The starting design was a 63-residue, three-helix minibinder against bacterial heme oxygenase (staphylobilin-producing) 2. Every structure and binding outcome here was computed, and none was measured.

Target: MFIAMNRFKIKLGCEQEFIDIWKGRDSYLNEVSGFQSFNLLQGATNEEYTLFSSHAVWESRAAFDAWTKSEAFRKAHANAGSRRDIYLGHPQLECFEAVI

Starting binder: QSPEEKENLRIFKKVEKLYYRTLERKGIEKAQEMMKRITDFYVRKGKKKLADMIFNKLAARLN

Predicted structure:
């Protein structure tokens, strides 16, 4: 089991705009081999940002890697709905393999 | 289609080609790191529209 988490620091007051971007996009993940589940997670809020993370579960690292090279991946990333102004810094991708 | 827009599109096409080559050769983690650095570079150069394009289409991966 492989888990990909992409972390976003979202400026205060932009949380619903960020959530709506994800609700409005077709990820095409239901058609991708080895994809298991997706959730967008809202974390803590501080004086500068609210932390969010995508949480995607994959059968294996290989299934995740194959997806990143697929047309489904390119289609999901082609949309211009996102605005850089709502983010503090850059998305941070963190990947995990289940060891237990 | 201003001259600035044409130049930004030309640069974006080069960055996009580099992104997918890096993705194929070195994987998604390295490709994302490269886009972070390139986005920051164009922000520092005052090329906001180009930096926004790179960020939105290449660096801000949505699952």
């Amino acid at each position: 089991m492989f888990i990909a988490m992409n972390r976003f620091k979202i400026k205060l007051g932009c949380e619903q705009e960020f959530i709506d971007i994800w609700k409005g996009r077709d990820s095409y993940l239901n058609e991708v081999s080895g994809f298991q589940s997706f959730n967008l997670l809202q974390g803590a809020t501080n004086e500068e940002y609210t932390l969010f993370s995508s949480h995607a579960v994959w059968e294996s690292r290989a299934a995740f890697d194959a997806w990143t090279k697929s047309e489904a991946f390119r289609k999901a990333h082609a949309n211009a709905g996102s605005r850089r102004d709502i983010y503090l810094g850059h998305p941070q991708l963190e990947c995990f393999e289940a060891v237990i | 289609q201003s001259p600035e827009e044409k130049e930004n599109l030309r640069i974006f096409k080069k960055v996009e080609k580099l992104y997918y080559r890096t993705l194929e050769r070195k994987g998604i983690e390295k490709a994302q790191e490269m886009m972070k650095r390139i986005t920051d570079f164009y922000v520092r150069k005052g090329k906001k529209k180009l930096a926004d394009m790179i960020f939105n289409k290449l660096a801000a991966r949505l699952n």

On one side of the interface, binder Y20 rested against target R74, binder L23 and I28 covered a patch formed by target F64, T68 and L93, and binder E29 paired with target R61. Binder K36, T39 and D40 surrounded target H90. From helix 3, D52 formed a salt bridge with target R84, and F55 lay across target R84, Y87, H90 and P91. The binder's C-terminal loop reached toward target W22 and W67.

Each candidate was built on the incumbent, the best design up to that point, and compared with it. Substitutions were carried forward only where stated.

## Candidate 1: A60H

Binder A60, in the terminal loop, only grazed target S82 and P91. In the prediction, A60H seemed to leave affinity intact. The new residue made a backbone hydrogen bond to target N6, while binder K48 lost its salt bridge to target D85, so the changes may have cancelled.

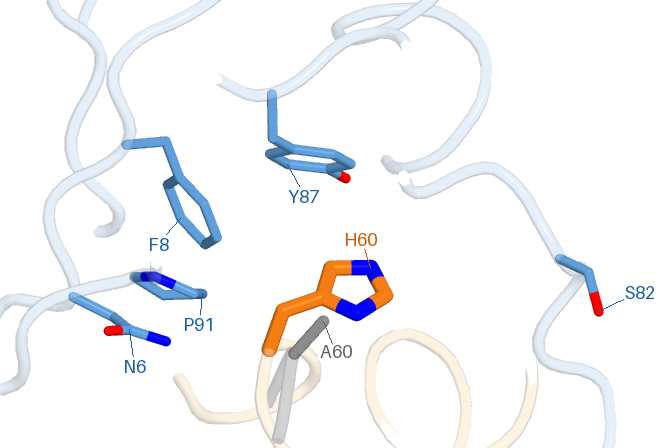
A60H with target N6, F8, S82, Y87 and P91, showing the old side chain in gray, the new in orange and target residues in blue. Throughout, dashed lines are the polar contacts of just the one model drawn; some don't hold up in repeat predictions, and the text doesn't count them.

## Candidate 2: T39Y

Binder T39, on helix 2, sat against target H90. The predicted outcome for T39Y was a gain of affinity, making this the incumbent. Tyrosine kept that contact and also reached target R84, lying against it and forming a hydrogen bond. Its length probably helped bridge the two residues, though binder Y19 and Y20 also gained contacts with target H77.

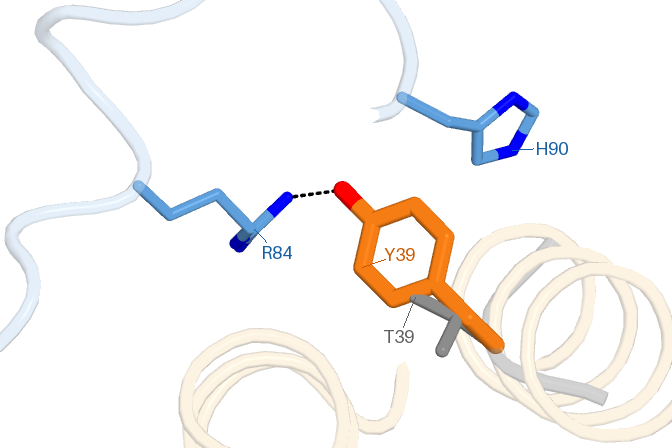
T39Y with target R84 and H90.

## Candidate 3: Y19R

Binder Y19, on helix 1, leaned on target H77 and hydrogen-bonded to it. Y19R greatly weakened predicted binding. Arginine kept a hydrogen bond but lost the packing, and neighboring binder Y20 let go of the same histidine. The aromatic ring apparently supplied something a hydrogen bond alone could not.

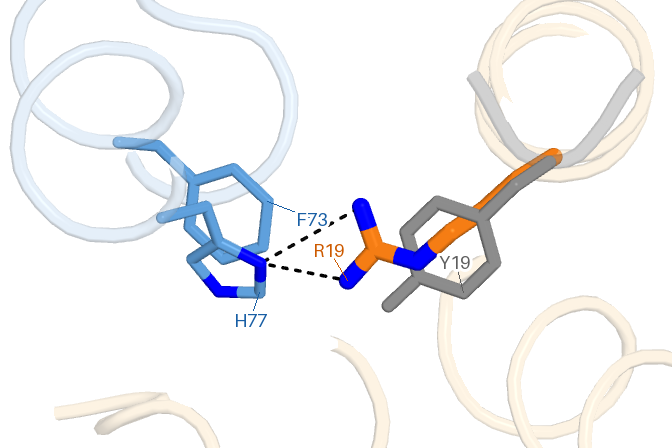
Y19R with target F73 and H77.

## Candidate 4: I28M

Binder I28, on helix 2, nestled among target F64, T68 and L93. I28M was expected to weaken binding. Methionine kept all three partners and added target F73, so local contacts did not explain the loss. Its flexibility may have carried a cost, as may the loss of hydrogen bonds from binder N63 to target A4 and S54.

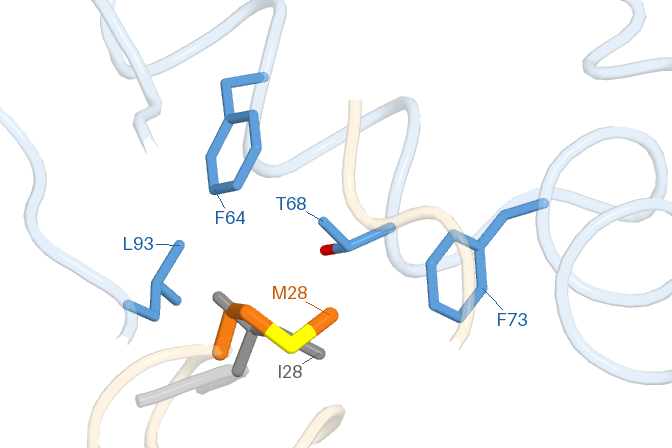
I28M with target F64, T68, F73 and L93.

## Candidate 5: E24G

Binder E24, on helix 1, made only glancing contact with target K69. Introducing E24G sharply decreased computed affinity. That contact stayed marginal, but binder Y19 and Y20 lost contacts with target H77. Glycine favors helices poorly and may have loosened the segment carrying both tyrosines.

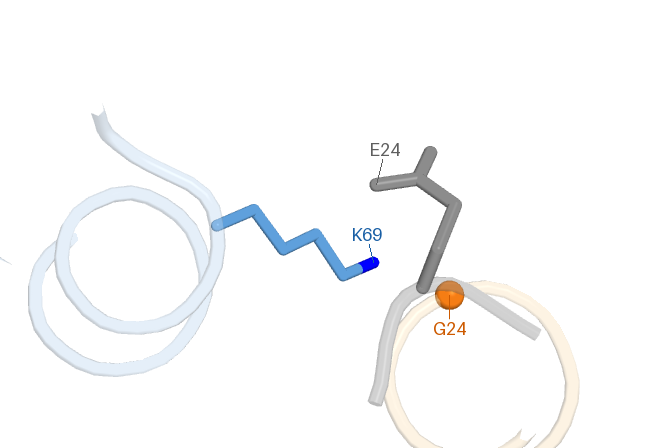
E24G with target K69.

## Candidate 6: Y20D

Binder Y20 lay against target R74 and H77, hydrogen-bonding to the latter. With Y20D, the complex was predicted to form far less readily. Aspartate found no lasting partner, probably because it was too short and polar to replace the ring along this surface.

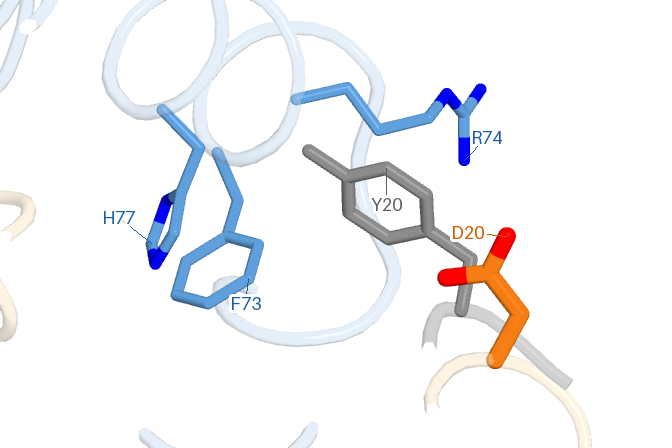
Y20D with target F73, R74 and H77.

## Candidate 7: A59K

Binder A59, at the end of helix 3, made a backbone hydrogen bond to target R25. A59K seemed to diminish modelled affinity severely. Lysine gave up that bond, touching target Y87 and bonding to the backbone of target G81 instead. Accommodating a long, charged chain may have disturbed the nearby loop, where binder R61 lost target W22.

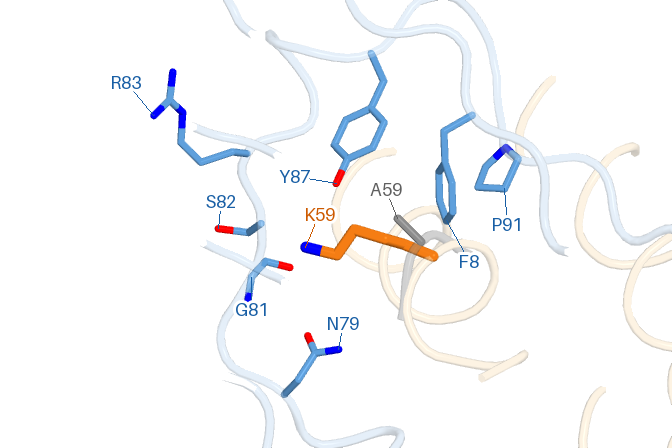
A59K with target F8, N79, G81, S82, R83, Y87 and P91.

## Candidate 8: R61L

Binder R61, in the terminal loop, rested on target W22, S27 and F38. R61L weakened binding in the model. Leucine only skimmed the target, and binder N63 lost its contacts with target A4, S54 and A56. Arginine's reach and its flat charged group, which suits aromatic neighbors, may have held the loop in place.

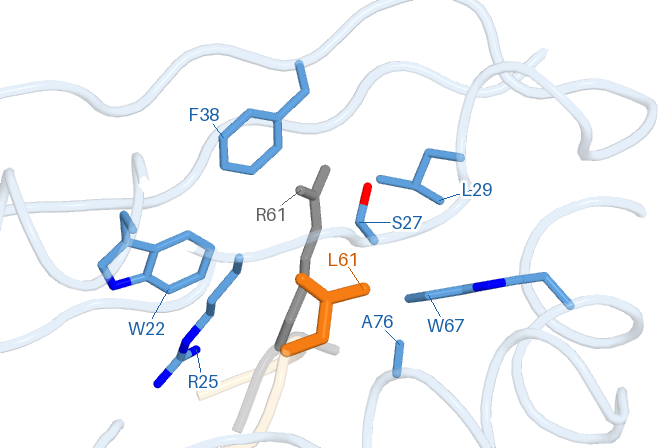
R61L with target W22, R25, S27, L29, F38, W67 and A76.

## Candidate 9: L62V

Binder L62, also in the loop, touched target F73 and L93. L62V was expected to improve binding, and it joined T39Y in the incumbent. Valine kept both partners and added target N6, while binder N63 gained contacts with target S54 and binder L58 met target H90. The smaller side chain probably let the loop settle closer to the target's strands.

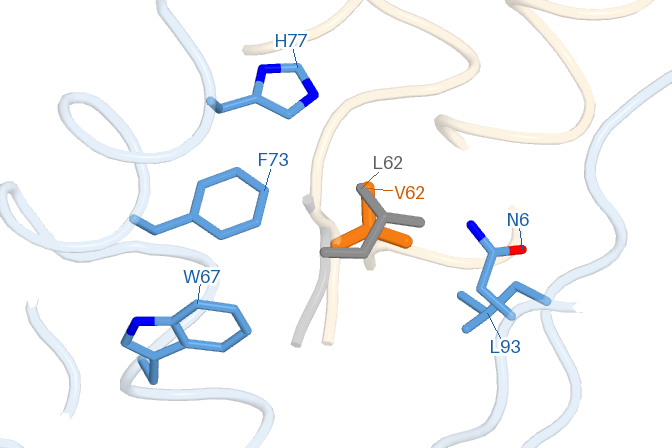
L62V with target N6, W67, F73, H77 and L93.

## Candidate 10: N56L

Binder N56, on helix 3, hydrogen-bonded to the backbone of target S82. Introducing N56L decreased predicted affinity. Leucine touched that serine but could not replace the bond, and binder D52 lost its salt bridge to target R84. In this setting, the added nonpolar contact apparently did not repay the polar losses.

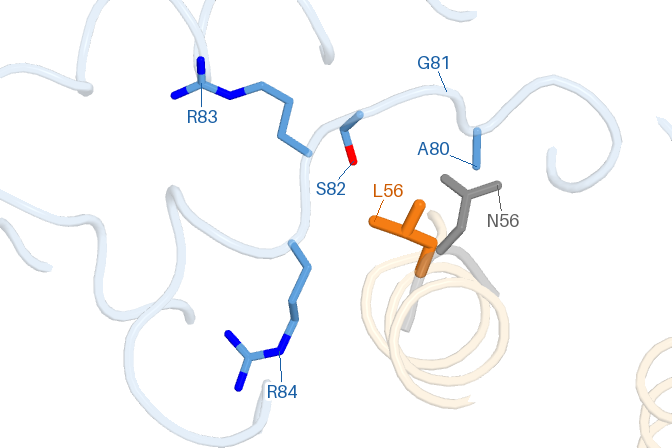
N56L with target A80, G81, S82, R83 and R84.

## Candidate 11: A59V

Binder A59 now touched target Y87 as well as bonding through its backbone to target R25. With A59V, the complex was predicted to form about as readily, so the incumbent stayed. Valine kept both contacts and added target F8 and P91. Losses elsewhere, including binder D52's salt bridge and binder F55's contact with target P91, may have offset this.

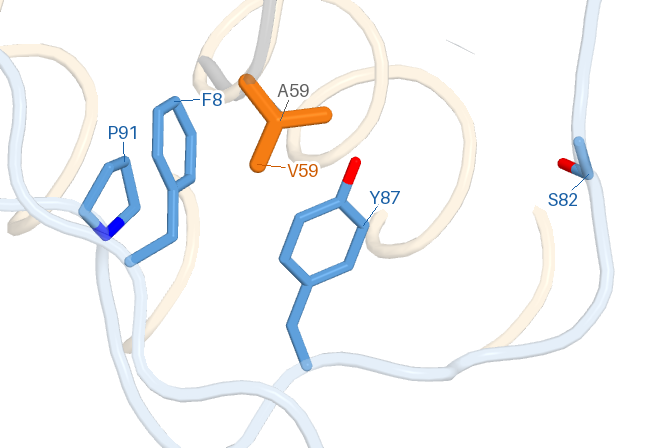
A59V with target F8, S82, Y87 and P91.

## Candidate 12: L23I, M34L and N56L

Binder L23 on helix 1 contacted target T68 and F73, binder M34 on helix 2 had no consistent target partner, and binder N56 bonded to target S82. Together, the substitutions seemed to leave computed affinity intact, and none was kept. The binder shifted, with I23 retaining both partners, L34 still unengaged and L56 lying along target S82, R83 and R84. Binder Y19 and Y20 lost their packing with target H77, suggesting an even trade.

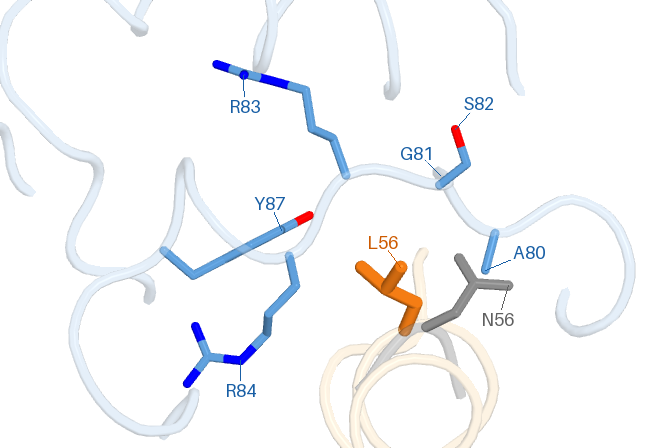
N56L with target A80, G81, S82, R83, R84 and Y87.

## Candidate 13: A60W

In the incumbent, binder A60 sat against target H77. The predicted outcome for A60W was a loss of affinity. Tryptophan met target A80 instead, and binder Y20 also lost its hold on target H77. Since histidine had been tolerated in the starting design, the trouble may have been the larger ring or the changed surroundings.

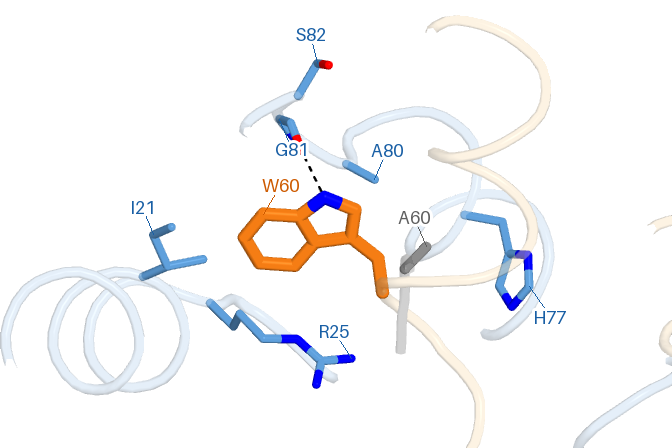
A60W with target I21, R25, H77, A80, G81 and S82.

## Candidate 14: K36R, A51R and A60Q

Binder K36 lay on target H90 and hydrogen-bonded to target Q92 and the backbone of target P91. Binder A51, on helix 3, brushed target R84, and binder A60 touched target H77. The combination greatly weakened modelled binding. Binder R36 lost both hydrogen bonds, Q60 moved to target A80, and R51 put a positive charge beside target R84. Repulsion and lost bonds were plausible causes, but no substitution was tested alone.

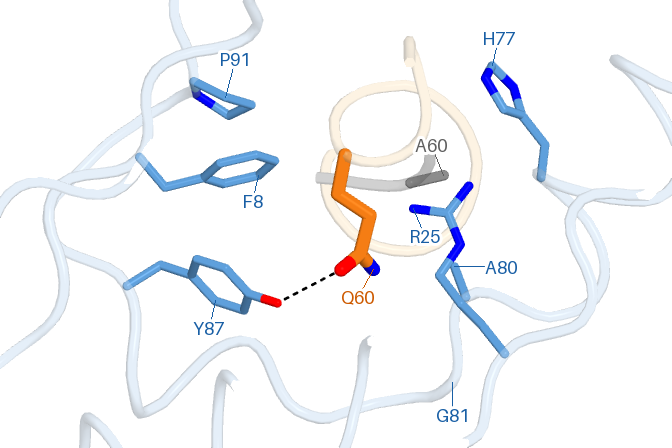
A60Q with target F8, R25, H77, A80, G81, Y87 and P91.

## Candidate 15: R10K, L58F and N63F

Binder R10, on helix 1, made no regular target contact, while L58 on helix 3 touched target H90 and P91. Binder N63 fitted against target A4, S54 and A56, hydrogen-bonding to the first two. This set was expected to weaken binding severely. Binder K10 remained unengaged, F58 only grazed target H77, and F63 relocated to target W22, L29 and F38. The two rings may have displaced the C-terminal end, though their effects could not be separated.

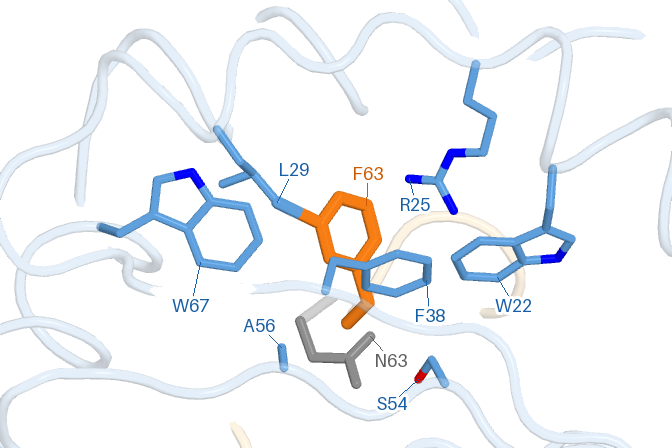
N63F with target W22, R25, L29, F38, S54, A56 and W67.

## Candidate 16: Y39V

Binder Y39 spanned target H90 and R84, with a hydrogen bond to the arginine. Introducing Y39V decreased computed affinity. Valine reached only the histidine, as threonine had, and binder Y19 and Y20 lost contacts with target H77. With the rest of the incumbent unchanged, a short side chain apparently gave up tyrosine's advantage.

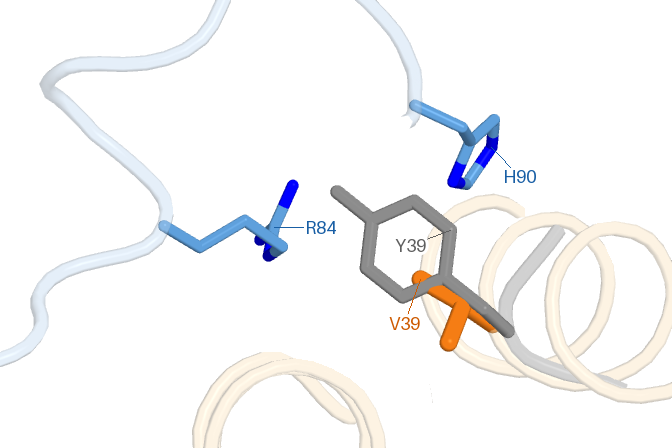
Y39V with target R84 and H90.

## Candidate 17: A60E

Binder A60 presented its methyl group to target H77. With A60E, the complex was predicted to form much less readily. Glutamate kept the contact, but binder Y20 lost its packing there and binder D40 lost its hydrogen bond to target H90. Partly burying a charge may have been costly, though the contacts hardly explained so large a drop.

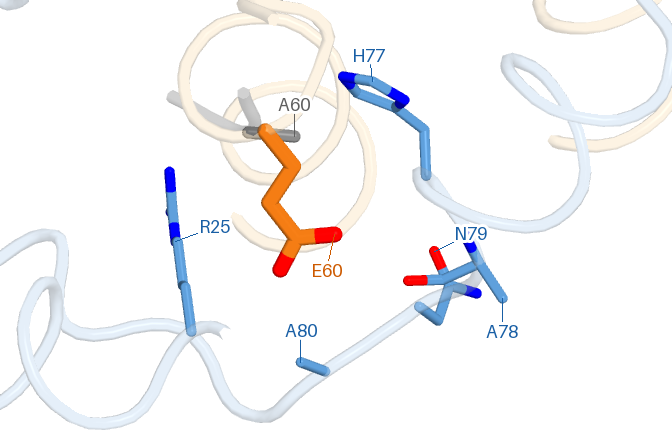
A60E with target R25, H77, A78, N79 and A80.

## Candidate 18: K48D, A51Y and R61S

Binder K48 and A51, both on helix 3, scarcely reached target R84, while binder R61 lay on target W22, S27 and F38. These substitutions seemed to diminish predicted affinity sharply. Binder D48 had no stable partner, Y51 settled against target R84, and S61 made only faint contacts. Binder Y39 also lost its bond to target R84. Losing the loop arginine probably contributed, given R61L, but the other changes could have too.

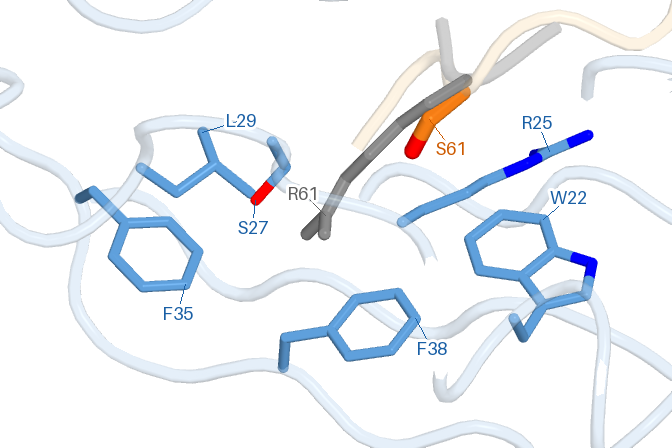
R61S with target W22, R25, S27, L29, F35 and F38.

## Candidate 19: Y39V, N56L and A59V

Binder Y39 bridged target R84 and H90, binder N56 bonded to target S82, and binder A59 contacted target R25 and Y87. The predicted outcome for the trio was a gain of affinity, and all three were kept. The binder shifted, placing V39 on target H90, L56 on target S82 and R83, and V59 on target P91. Binder D40 and F55 gained packing with target H90, and binder D52 with target R84, while the helix 1 tyrosines lost contacts with target H77.

Singly, two of these substitutions had been unfavorable and one neutral. Together they probably supported a different seating against the target's loop.

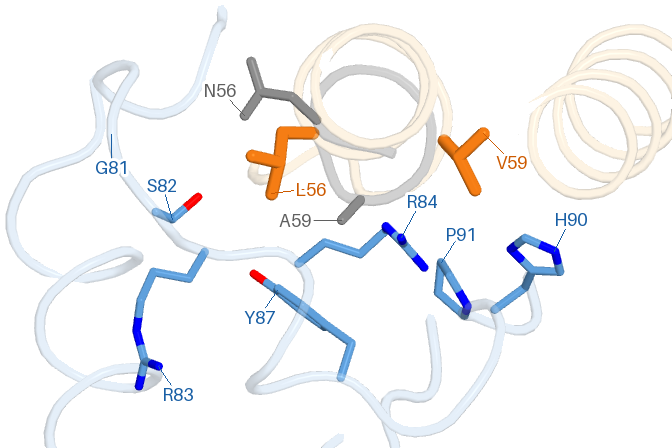
N56L and A59V with target G81, S82, R83, R84, Y87, H90 and P91.

## The best design

Candidate 19 was the best overall, with a confidently modelled interface and far better predicted binding than the start. Its net substitutions were T39V, N56L, A59V and L62V.

Final binder: QSPEEKENLRIFKKVEKLYYRTLERKGIEKAQEMMKRIVDFYVRKGKKKLADMIFLKLVARVN

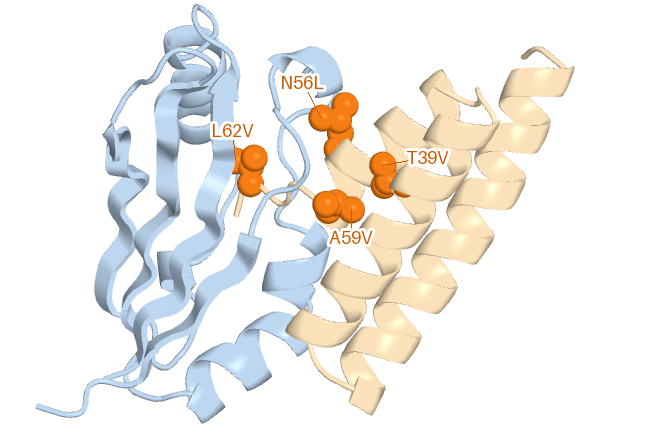
The final complex, with the target pale blue, the binder pale orange and side chains that differ from the start as orange spheres.

## What the predictions favored

The predictions favored broad coverage of the target from S82 to Q92. Binder K36 and D40 supplied hydrogen bonds around target H90, acidic D52 paired with target R84, and aromatic F55 lay between them. Nonpolar V39, L56 and V59 were favored as a set. Without that full set, tyrosine did better at binder position 39, and leucine offered no gain at 56.

Against the target's helical face, the predictions favored aromatic binder Y20, aliphatic L23 and branched I28, with acidic E29 beside target R61. Binder Y19 also mattered, at least before the final shift. In the terminal loop, they supported small A60, long R61, compact V62 and, less certainly, polar N63, although this loop's partners varied between models.

They argued against glycine at binder position 24, charged replacements at 19, 20, 59 and 60, methionine at 28, tryptophan at 60 and shortening R61. Extra positive charge beside target R84 and large rings at binder positions 58 and 63 also looked risky, though these were seen only in combinations.